Scientist: The target is a protein containing an RNA polymerase alpha subunit C-terminal domain. Its site is mostly helical, and the binder is an antibody Fv, numbered sequentially along each chain.

Target: MRATLTREELFLLRTPVGNLPASRKLRRGCAQMGFRTLQEIMELGWGKLIHQQGFTYRWMNELTALLEQYQLLHLLQANPSADYR

Starting design: VH: EVQLQESGPSLVKPSQTLSLTCSVTGDSVSSKSWSWIRKFPGNKLEYMGYIGYFGSTYYHPSLKSRISITRDTSKNQHYLQLSSVTTEDTATYYCANTANGYWGEGTLVTVSA VL: DIVLTQSPATLSVTPGDSVSLSCRASQSILMLLHWYQQKSHESPRLLIKYARQSMSGIPSRFSGSGSGTDFTLSINSVETEDFGMYFCQQLAGRISTFGGGTKLEIK

In silico complex, binder last:
């Protein structure tokens, strides 16, 4: 199902992870895998994300905690990569 | 320490609007998203909706025509309004932030003629 | 509409027994599931987040497992304070849903 993004969701997805209240583990994993924004992670999608070099479930737990804080978890499940630019 | 407390009437007549307040202490109401959840007799939980970090609202489809969630940052409160209630809206109402496991004590609201 | 089906509806056990509570999702929700305990006259208490991550202060006898559609909450050696309701919650939809609950009661 294609996700419909609100203005607020798009703003958060495009904000550099370094400017969000991300944990140290989340920031380090993003840097190691080459992700600057949440949007880049969502564009890759869950199926490819779990196979990224440097992926760990501990990093994923930190990612999901941040996404839940901002009510963005549904974008991970809804395969929203088709809606990003 | 974040604490949530529901307040409002315990008895509402059918066709009226149910109005509840959630008072937040230990955090700013504008710093998180906040949900309303109700528990029916028989222990069934229903996620009613939430007001997001930036103030956008999202509601359960079955309630969308009768629900409103709002907030007042100056009072550090958020609110539930549920219009046109029936006896089937009798439940314990909780305000919550489920991401952090924060739940209010809950308030029982009975809808009865 | 992601439906969570909890089974069994009731578990009657003696303290010291080990039990497993099931939560099944109508579609894959990855690991996006929380487990709660709710005792009489109390608010829900978050036990396990994201299927497997124990909350701080939760006794080690509680553990969660599963991903996709099948999830389990395990309680090793049930204690008297564990009796009550257990709910699962999915976080994969924009609007969350809960399972119907499992009542853990003394035999």
């Amino acid at each position: 199902m294609r996700a419909t993004l609100t203005r607020e969701e798009l703003f958060l997805l495009r904000t550099p992870v370094g400017n969000l209240p991300a944990s140290r583990k989340l920031r380090r994993g993003c840097a190691q895998m080459g992700f600057r924004t949440l949007q880049e992670i969502m564009e890759l999608g869950w199926g490819k994300l779990i196979h990224q070099q440097g992926f760990t479930y501990r990093w994923m737990n930190e990612l999901t905690a941040l996404l839940e804080q901002y009510q963005l978890l549904h974008l991970l499940q809804a395969n929203p990569s088709a809606d990003y630019r | 320490e974040v604490q949530l407390q529901e307040s409002g009437p315990s008895l509402v007549k059918p066709s009226q609007t149910l109005s509840l307040t959630c008072s937040v202490t230990g955090d700013s109401v504008s710093s998180k998203s906040w949900s309303w959840i109700r528990k029916f007799p028989g222990n069934k939980l229903e996620y009613m909706g939430y007001i997001g970090y930036f103030g956008s609202t999202y509601y359960h489809p079955s309630l969308k025509s009768r629900i409103s969630i709002t907030r007042d940052t100056s009072k550090n409160q958020h609110y539930l309004q549920l219009s046109s209630v029936t006896t089937e809206d009798t439940a314990t109402y909780y305000c919550a932030n489920t991401a952090n496991g924060y739940w209010g004590e809950g308030t029982l609201v009975t809808v009865s003629a | 509409d992601i439906v969570l089906t909890q089974s069994p509806a009731t578990l009657s056990v003696t303290p010291g027994d080990s039990v497993s509570l099931s939560c099944r999702a109508s579609q894959s929700i990855l690991m996006l599931l929380h487990w709660y305990q709710q005792k009489s006259h109390e608010s829900p208490r978050l036990l396990i987040k994201y299927a497997r991550q124990s909350m701080s202060g939760i006794p080690s006898r509680f553990s969660g497992s599963g991903s996709g559609t099948d999830f389990t909450l395990s309680i090793n050696s049930v204690e008297t304070e564990d009796f009550g309701m257990y709910f699962c919650q999915q976080l994969a939809g924009r609007i969350s849903t809960f399972g119907g609950g499992t009542k853990l009661e003394i035999k």

Colleague: Every structure and outcome here is computed, with no experiment behind it. At the start, the heavy chain lies against target E8, Y70 and Q71, while the light chain covers target W46, T64 and L73.

Scientist: Heavy F54 rests on target E8 and L12, and light L30 on target W46, L76 and Q77. How do heavy F54->N and light L30->V alter recognition?

Colleague: Predicted recognition worsens sharply, and no reliable pose emerges. Both edits shrink nonpolar surface, but either could be responsible. The starting design remains the incumbent, our best so far.

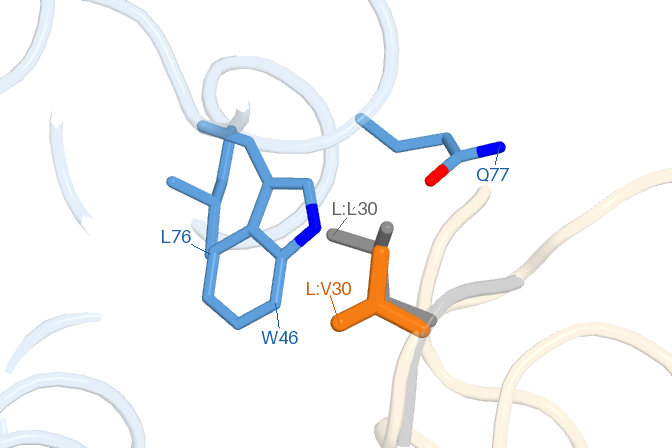
Light L30->V is overlaid on the earlier pose, with the old side chain gray, the new one orange, and target W46, L76 and Q77 blue. Only one of the repeated predictions is pictured each time, with dashes for its possible hydrogen bonds; a bond that most other predictions lack is treated as absent in the text.

Scientist: Heavy Y53 touches target Y70, and light M31 touches target M60 and T64. Describe the change in predicted affinity from heavy Y53->I with light M31->F.

Colleague: Predicted affinity rises, and both edits are kept. The old contacts survive, light F31 adds target W46 and L76, and heavy F54 gains a backbone hydrogen bond to target E8. A ring plausibly suits that hydrophobic patch, though the edits' effects cannot be separated.

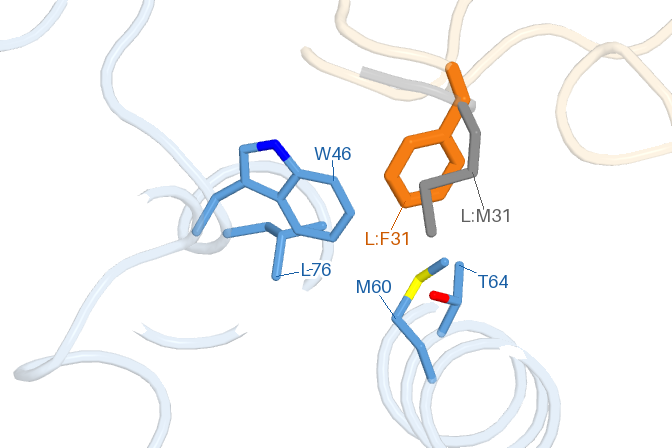
Light M31->F is shown with target W46, M60, T64 and L76.

Scientist: Heavy K32 and N97 both graze target Q69. Does the mutant with heavy K32->S and N97->D lose affinity?

Colleague: Yes, predicted affinity drops steeply, with no dependable pose. Such faint contacts don't explain it, though the added net negative charge may be unwelcome near the target's glutamates.

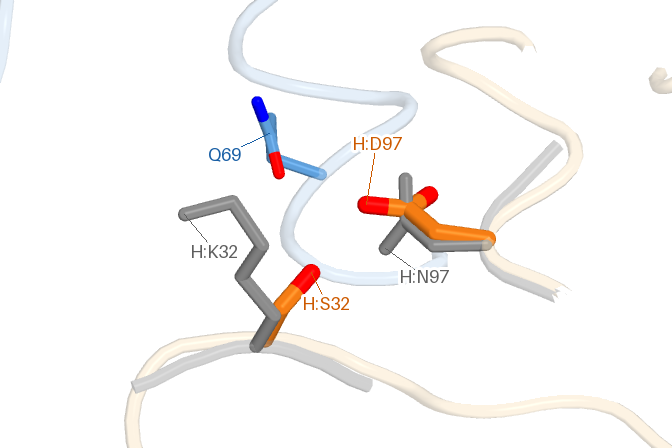
Heavy K32->S and N97->D are overlaid on the earlier pose beside target Q69.

Scientist: Heavy S33 and Y50 meet target Q71, heavy F54 covers target E8, F11 and L12, and light Y50 hydrogen-bonds to target E68. How does recognition respond to heavy S33->L, Y50->Q and F54->R with light Y50->R?

Colleague: Modelled recognition is far worse, and the binder's placement becomes uncertain. Three aromatic rings and a hydrogen-bonding serine disappear together, so no single cause stands out.

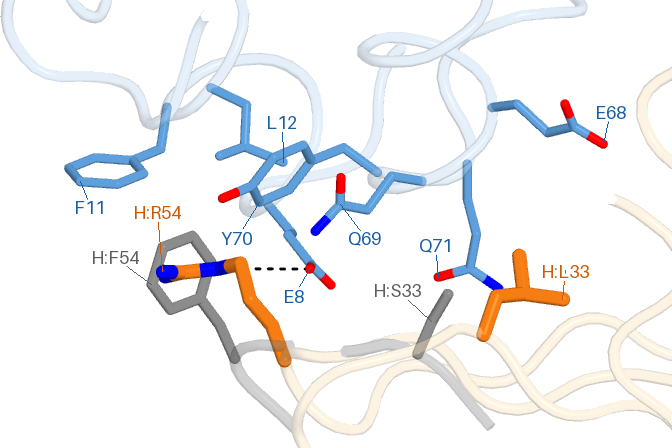
Heavy F54->R and S33->L are shown with target E8, F11, L12 and Q71.

Scientist: Light R94 forms a salt bridge with target E9, hydrogen-bonds to the backbone of target T4 and leans on target H74. What does light R94->L do to predicted affinity?

Colleague: It falls a long way, leaving no convincing pose. Leucine can make neither polar interaction, which suggests that arginine's charged tip matters here.

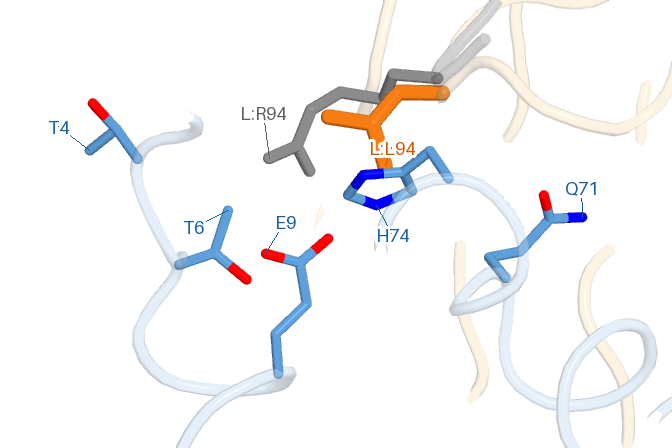
Light R94->L is overlaid on the earlier pose near target T4, E9 and H74.

Scientist: Take heavy S33->D with light Y50->F, L91->K and R94->Q. The serine bonds to target Q71, the tyrosine and leucine meet target E68, and the arginine pairs with target E9. Is affinity lost?

Colleague: Yes, the predicted loss is large, and the pose is unresolved. Removing the tyrosine hydroxyl and the arginine charge could each contribute, as could the new charges.

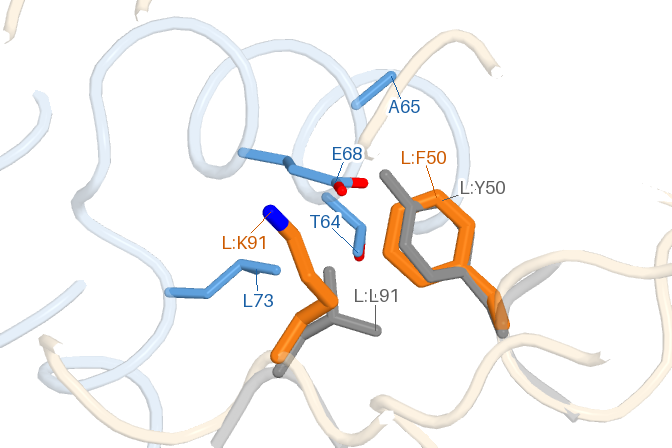
Light Y50->F and L91->K are overlaid on the earlier pose near target T64, E68 and L73.

Scientist: Light L32 sits against target L73 and L76. How does light L32->G alter recognition?

Colleague: Predicted recognition deteriorates badly, with no trustworthy pose. Glycine probably leaves a gap beside those leucines and may also loosen the light chain's first binding loop.

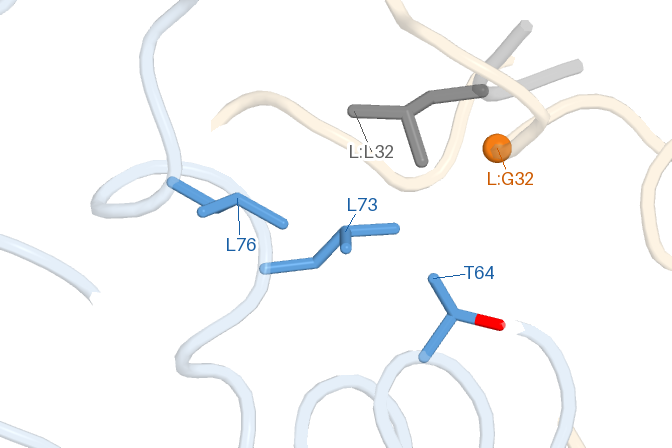
Light L32->G is shown with target T64, L73 and L76.

Scientist: Heavy Y50 lies against target Q71. Describe the predicted affinity after heavy Y50->D.

Colleague: Predicted affinity falls greatly, and the binder has no clear placement. A short, charged aspartate presumably cannot replace the broad face that tyrosine offers the glutamine.

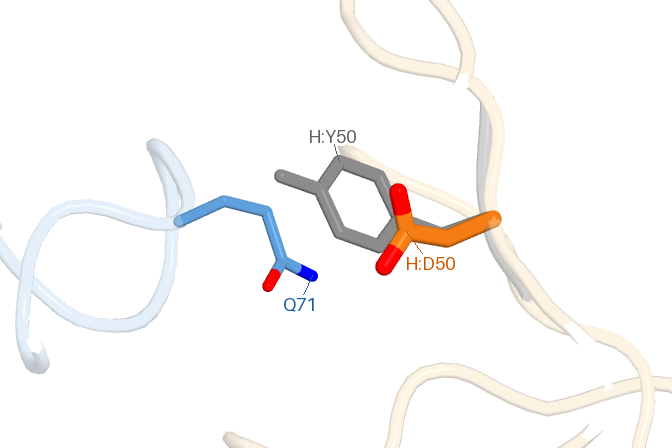
Heavy Y50->D is overlaid on the earlier pose beside target Q71.

Scientist: The incumbent still has light R94 touching target T4, E9 and H74. Does the light R94->Y mutant lose affinity?

Colleague: Yes, it is predicted to lose a great deal, and no reliable pose remains. Tyrosine is large and can hydrogen-bond, yet fares like leucine, so arginine's charge and reach seem the likelier requirements.

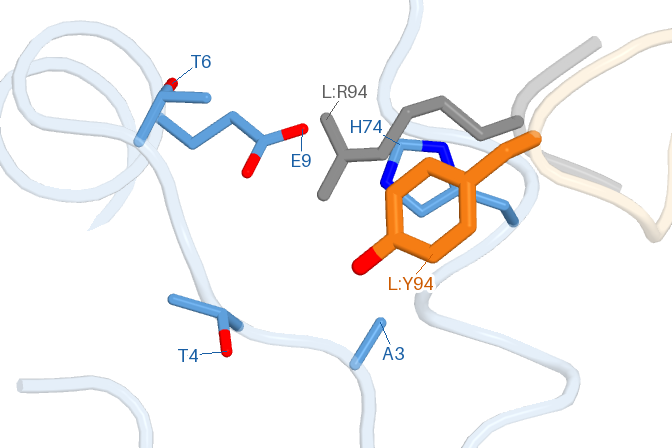
Light R94->Y is shown with target T4, E9 and H74.

Scientist: Consider heavy S35->T and Y50->V with light L91->I and R94->I. The serine has no consistent contact, the tyrosine meets target Q71, the leucine target E68 and L73, and the arginine target T4, E9 and H74. How does recognition change?

Colleague: It is much worse in the prediction, with the pose in doubt. Two of these positions already proved sensitive to single edits, which may be explanation enough.

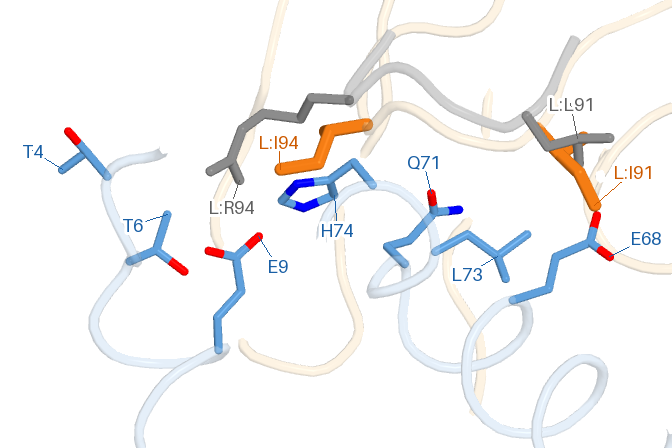
Light R94->I and L91->I are overlaid on the earlier pose near target E9, E68, L73 and H74.

Scientist: Heavy F54, in that chain's second binding loop, covers target E8, F11 and L12, and its backbone bonds to the glutamate. Describe the change in predicted affinity from heavy F54->L.

Colleague: Predicted affinity rises, making this mutant the incumbent. Leucine keeps all those contacts, and heavy S56 gains a backbone hydrogen bond to target E8. A smaller hydrophobic side chain may let the loop settle more closely around that carboxylate.

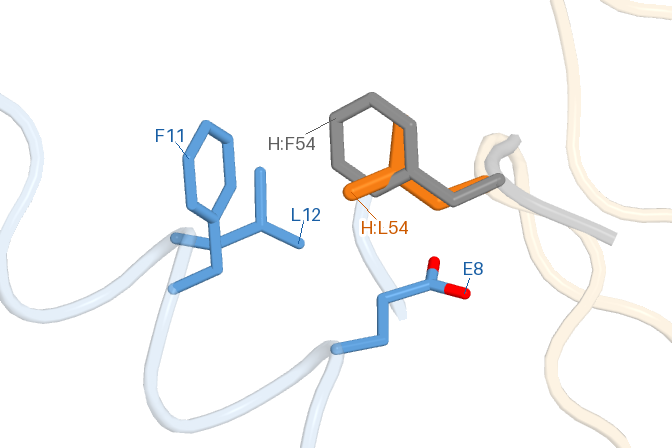
Heavy F54->L is shown with target E8, F11 and L12.

Scientist: Heavy S56 bonds to target E8, and light F31 covers the patch around target W46. Heavy S35 just brushes target Q71, as light G93 does target H74. Do heavy S35->D and S56->N with light F31->L and G93->L cost affinity?

Colleague: Yes, predicted affinity is far lower, without a credible pose. Losing the ring or crowding the glycine's position might hurt, but neither is tested alone.

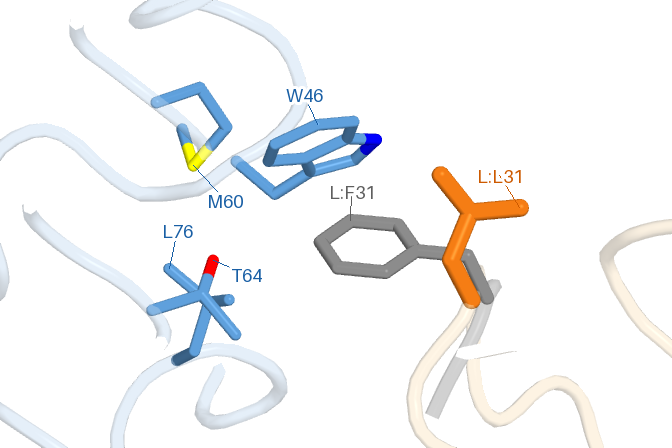
Light F31->L is overlaid on the earlier pose near target W46, M60, T64 and L76.

Scientist: Heavy G52 skims target E8, which accepts backbone hydrogen bonds from heavy I53, L54 and G55. How do heavy G52->I, I53->V, L54->E and G55->S alter recognition?

Colleague: Predicted recognition worsens severely, and no pose is dependable. Replacing both glycines may distort the turn, while the new glutamate could repel target E8.

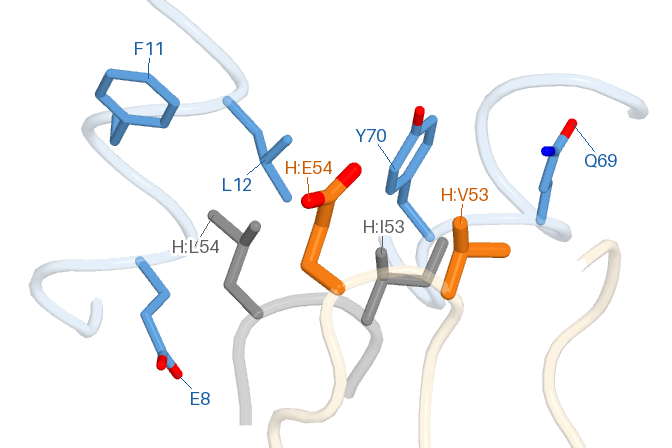
Heavy L54->E and I53->V are shown with target E8, F11, L12 and Y70.

Scientist: In the incumbent, light L32 touches target L73. What happens to predicted affinity with light L32->W?

Colleague: It rises, and the edit is carried forward. Tryptophan contacts target W46, L73 and L76 and hydrogen-bonds to target T64. Light F31 gains target Y57, although light S28 and L30 release target Q77, and the latter also leaves target L76. Given the glycine result, filling this space appears to pay, with the indole supplying both nonpolar surface and a hydrogen bond donor.

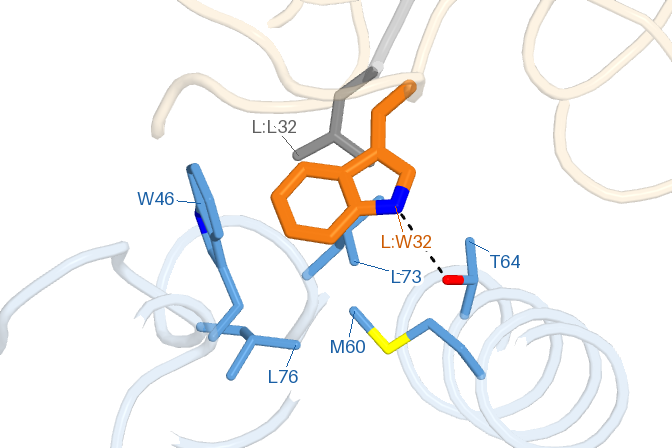
Light L32->W is shown with target W46, T64, L73 and L76.

Scientist: Heavy S56 hydrogen-bonds to target E8 through both backbone and side chain. Does the heavy S56->Y mutant lose affinity?

Colleague: Yes, the computed loss is large. Tyrosine touches target R7 and E8 and keeps the backbone bond, but the side-chain bond goes. Heavy G55 also loses its bond to target E8, and light F31 leaves target Y57. The ring is probably too bulky for this tight polar arrangement.

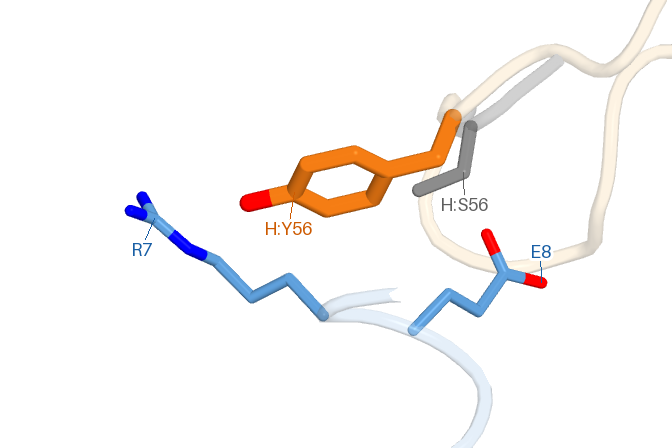
Heavy S56->Y is shown with target R7 and E8.

Scientist: Heavy S56 bonds to target E8, and the backbone of heavy A99 to target E68. Light S28 grazes target W46, while light R52 has no regular partner. How do heavy S56->N and A99->H with light S28->G and R52->S alter recognition?

Colleague: Predicted recognition improves, and all four join the incumbent. The pose shifts, with heavy N56 bonding to target E9 and the backbone of light G28 to target Q77. Heavy H99 touches target E68 without the old bond, light S52 stays clear, and light L30 gains target I50 and M60. Heavy S33 loses its bond to target Q71, and heavy I53 trades target E8 and Y70 for Q69. No edit earns the credit alone, and the same asparagine appeared in an earlier, much poorer mutant.

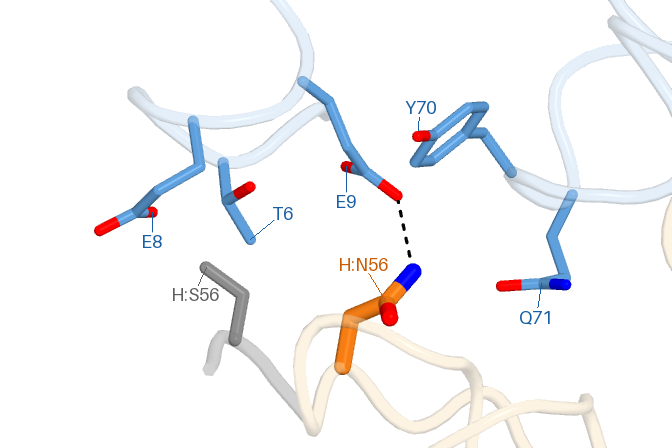
Heavy S56->N is shown with target E8, E9, Y70 and Q71.

Scientist: Light G28 now has that backbone bond to target Q77. Describe the change in predicted affinity from light G28->F.

Colleague: Predicted affinity falls, so glycine stays. The bond survives, the ring reaches target W46, and some heavy-chain contacts return, but light L30 loses target I50 and M60. The added bulk may displace more useful packing.

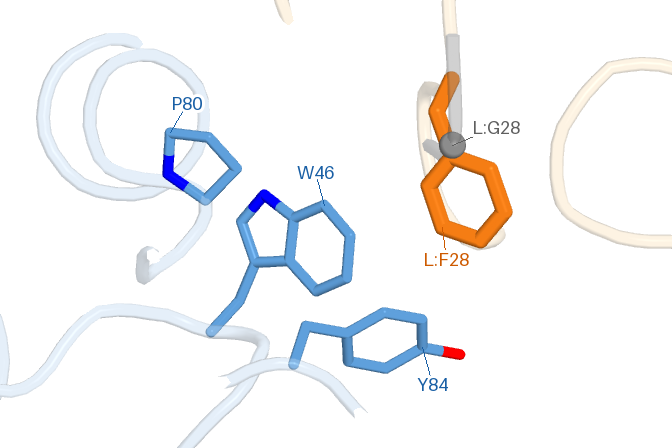
Light G28->F is shown with target W46, P80 and Y84.

Scientist: Heavy H99 meets target E68 and light G28 target Q77, while light L30 and F31 together cover target W46, I50, Y57 and M60. Does heavy H99->A with light G28->S, L30->G and F31->E lose affinity?

Colleague: Yes, predicted affinity drops sharply. In a shifted pose, heavy A99 regains its backbone bond to target E68, but the edited light residues make no lasting contact, and light W32 loses target W46 and its bond to target T64. Stripping hydrophobic side chains from this loop is a likely cause, though not an isolated one.

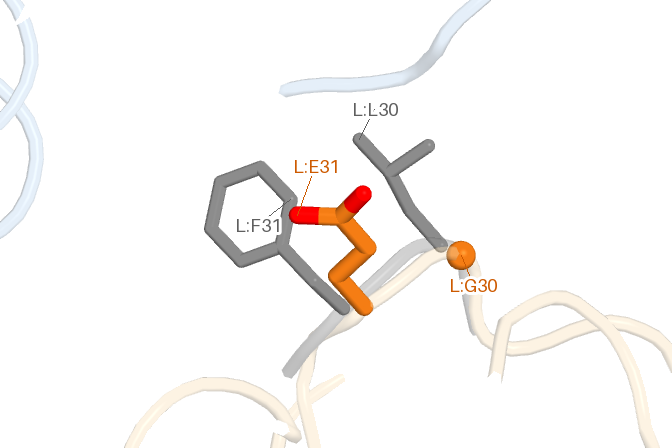
Light L30->G and F31->E are shown with the old binder laid onto the new pose and no target residue close enough to draw.

Scientist: Which design is best overall?

Colleague: The incumbent, carrying heavy Y53->I, F54->L, S56->N and A99->H with light S28->G, M31->F, L32->W and R52->S. It is predicted to be far better than the start, with a confidently modelled interface.

Final design: VH: EVQLQESGPSLVKPSQTLSLTCSVTGDSVSSKSWSWIRKFPGNKLEYMGYIGILGNTYYHPSLKSRISITRDTSKNQHYLQLSSVTTEDTATYYCANTHNGYWGEGTLVTVSA VL: DIVLTQSPATLSVTPGDSVSLSCRASQGILFWLHWYQQKSHESPRLLIKYASQSMSGIPSRFSGSGSGTDFTLSINSVETEDFGMYFCQQLAGRISTFGGGTKLEIK

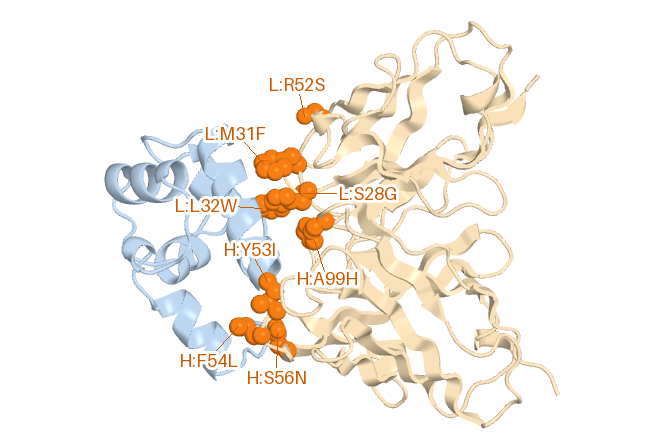
The final complex shows the target in pale blue and the binder in pale orange, with side chains that differ from the start as orange spheres.

Scientist: What does this target want from a binder?

Colleague: The predictions favor large hydrophobic side chains against target W46, I50, Y57, M60, L73 and L76. Light W32 has the clearest support, with light L30 and F31 beside it. They also favor arginine at light 94, which ends up contacting target T4 and H74, tyrosine at heavy 50 against target Q71, and leucine over phenylalanine at heavy 54. A compact polar residue seems to suit heavy 56, near target E8 and E9.

Single edits argue against glycine at light 32, leucine or tyrosine at light 94, aspartate at heavy 50, and bulky rings at heavy 56 or light 28. Every mutant that adds an acidic residue is also predicted to fare far worse, although most carry other edits, so that warning is less certain.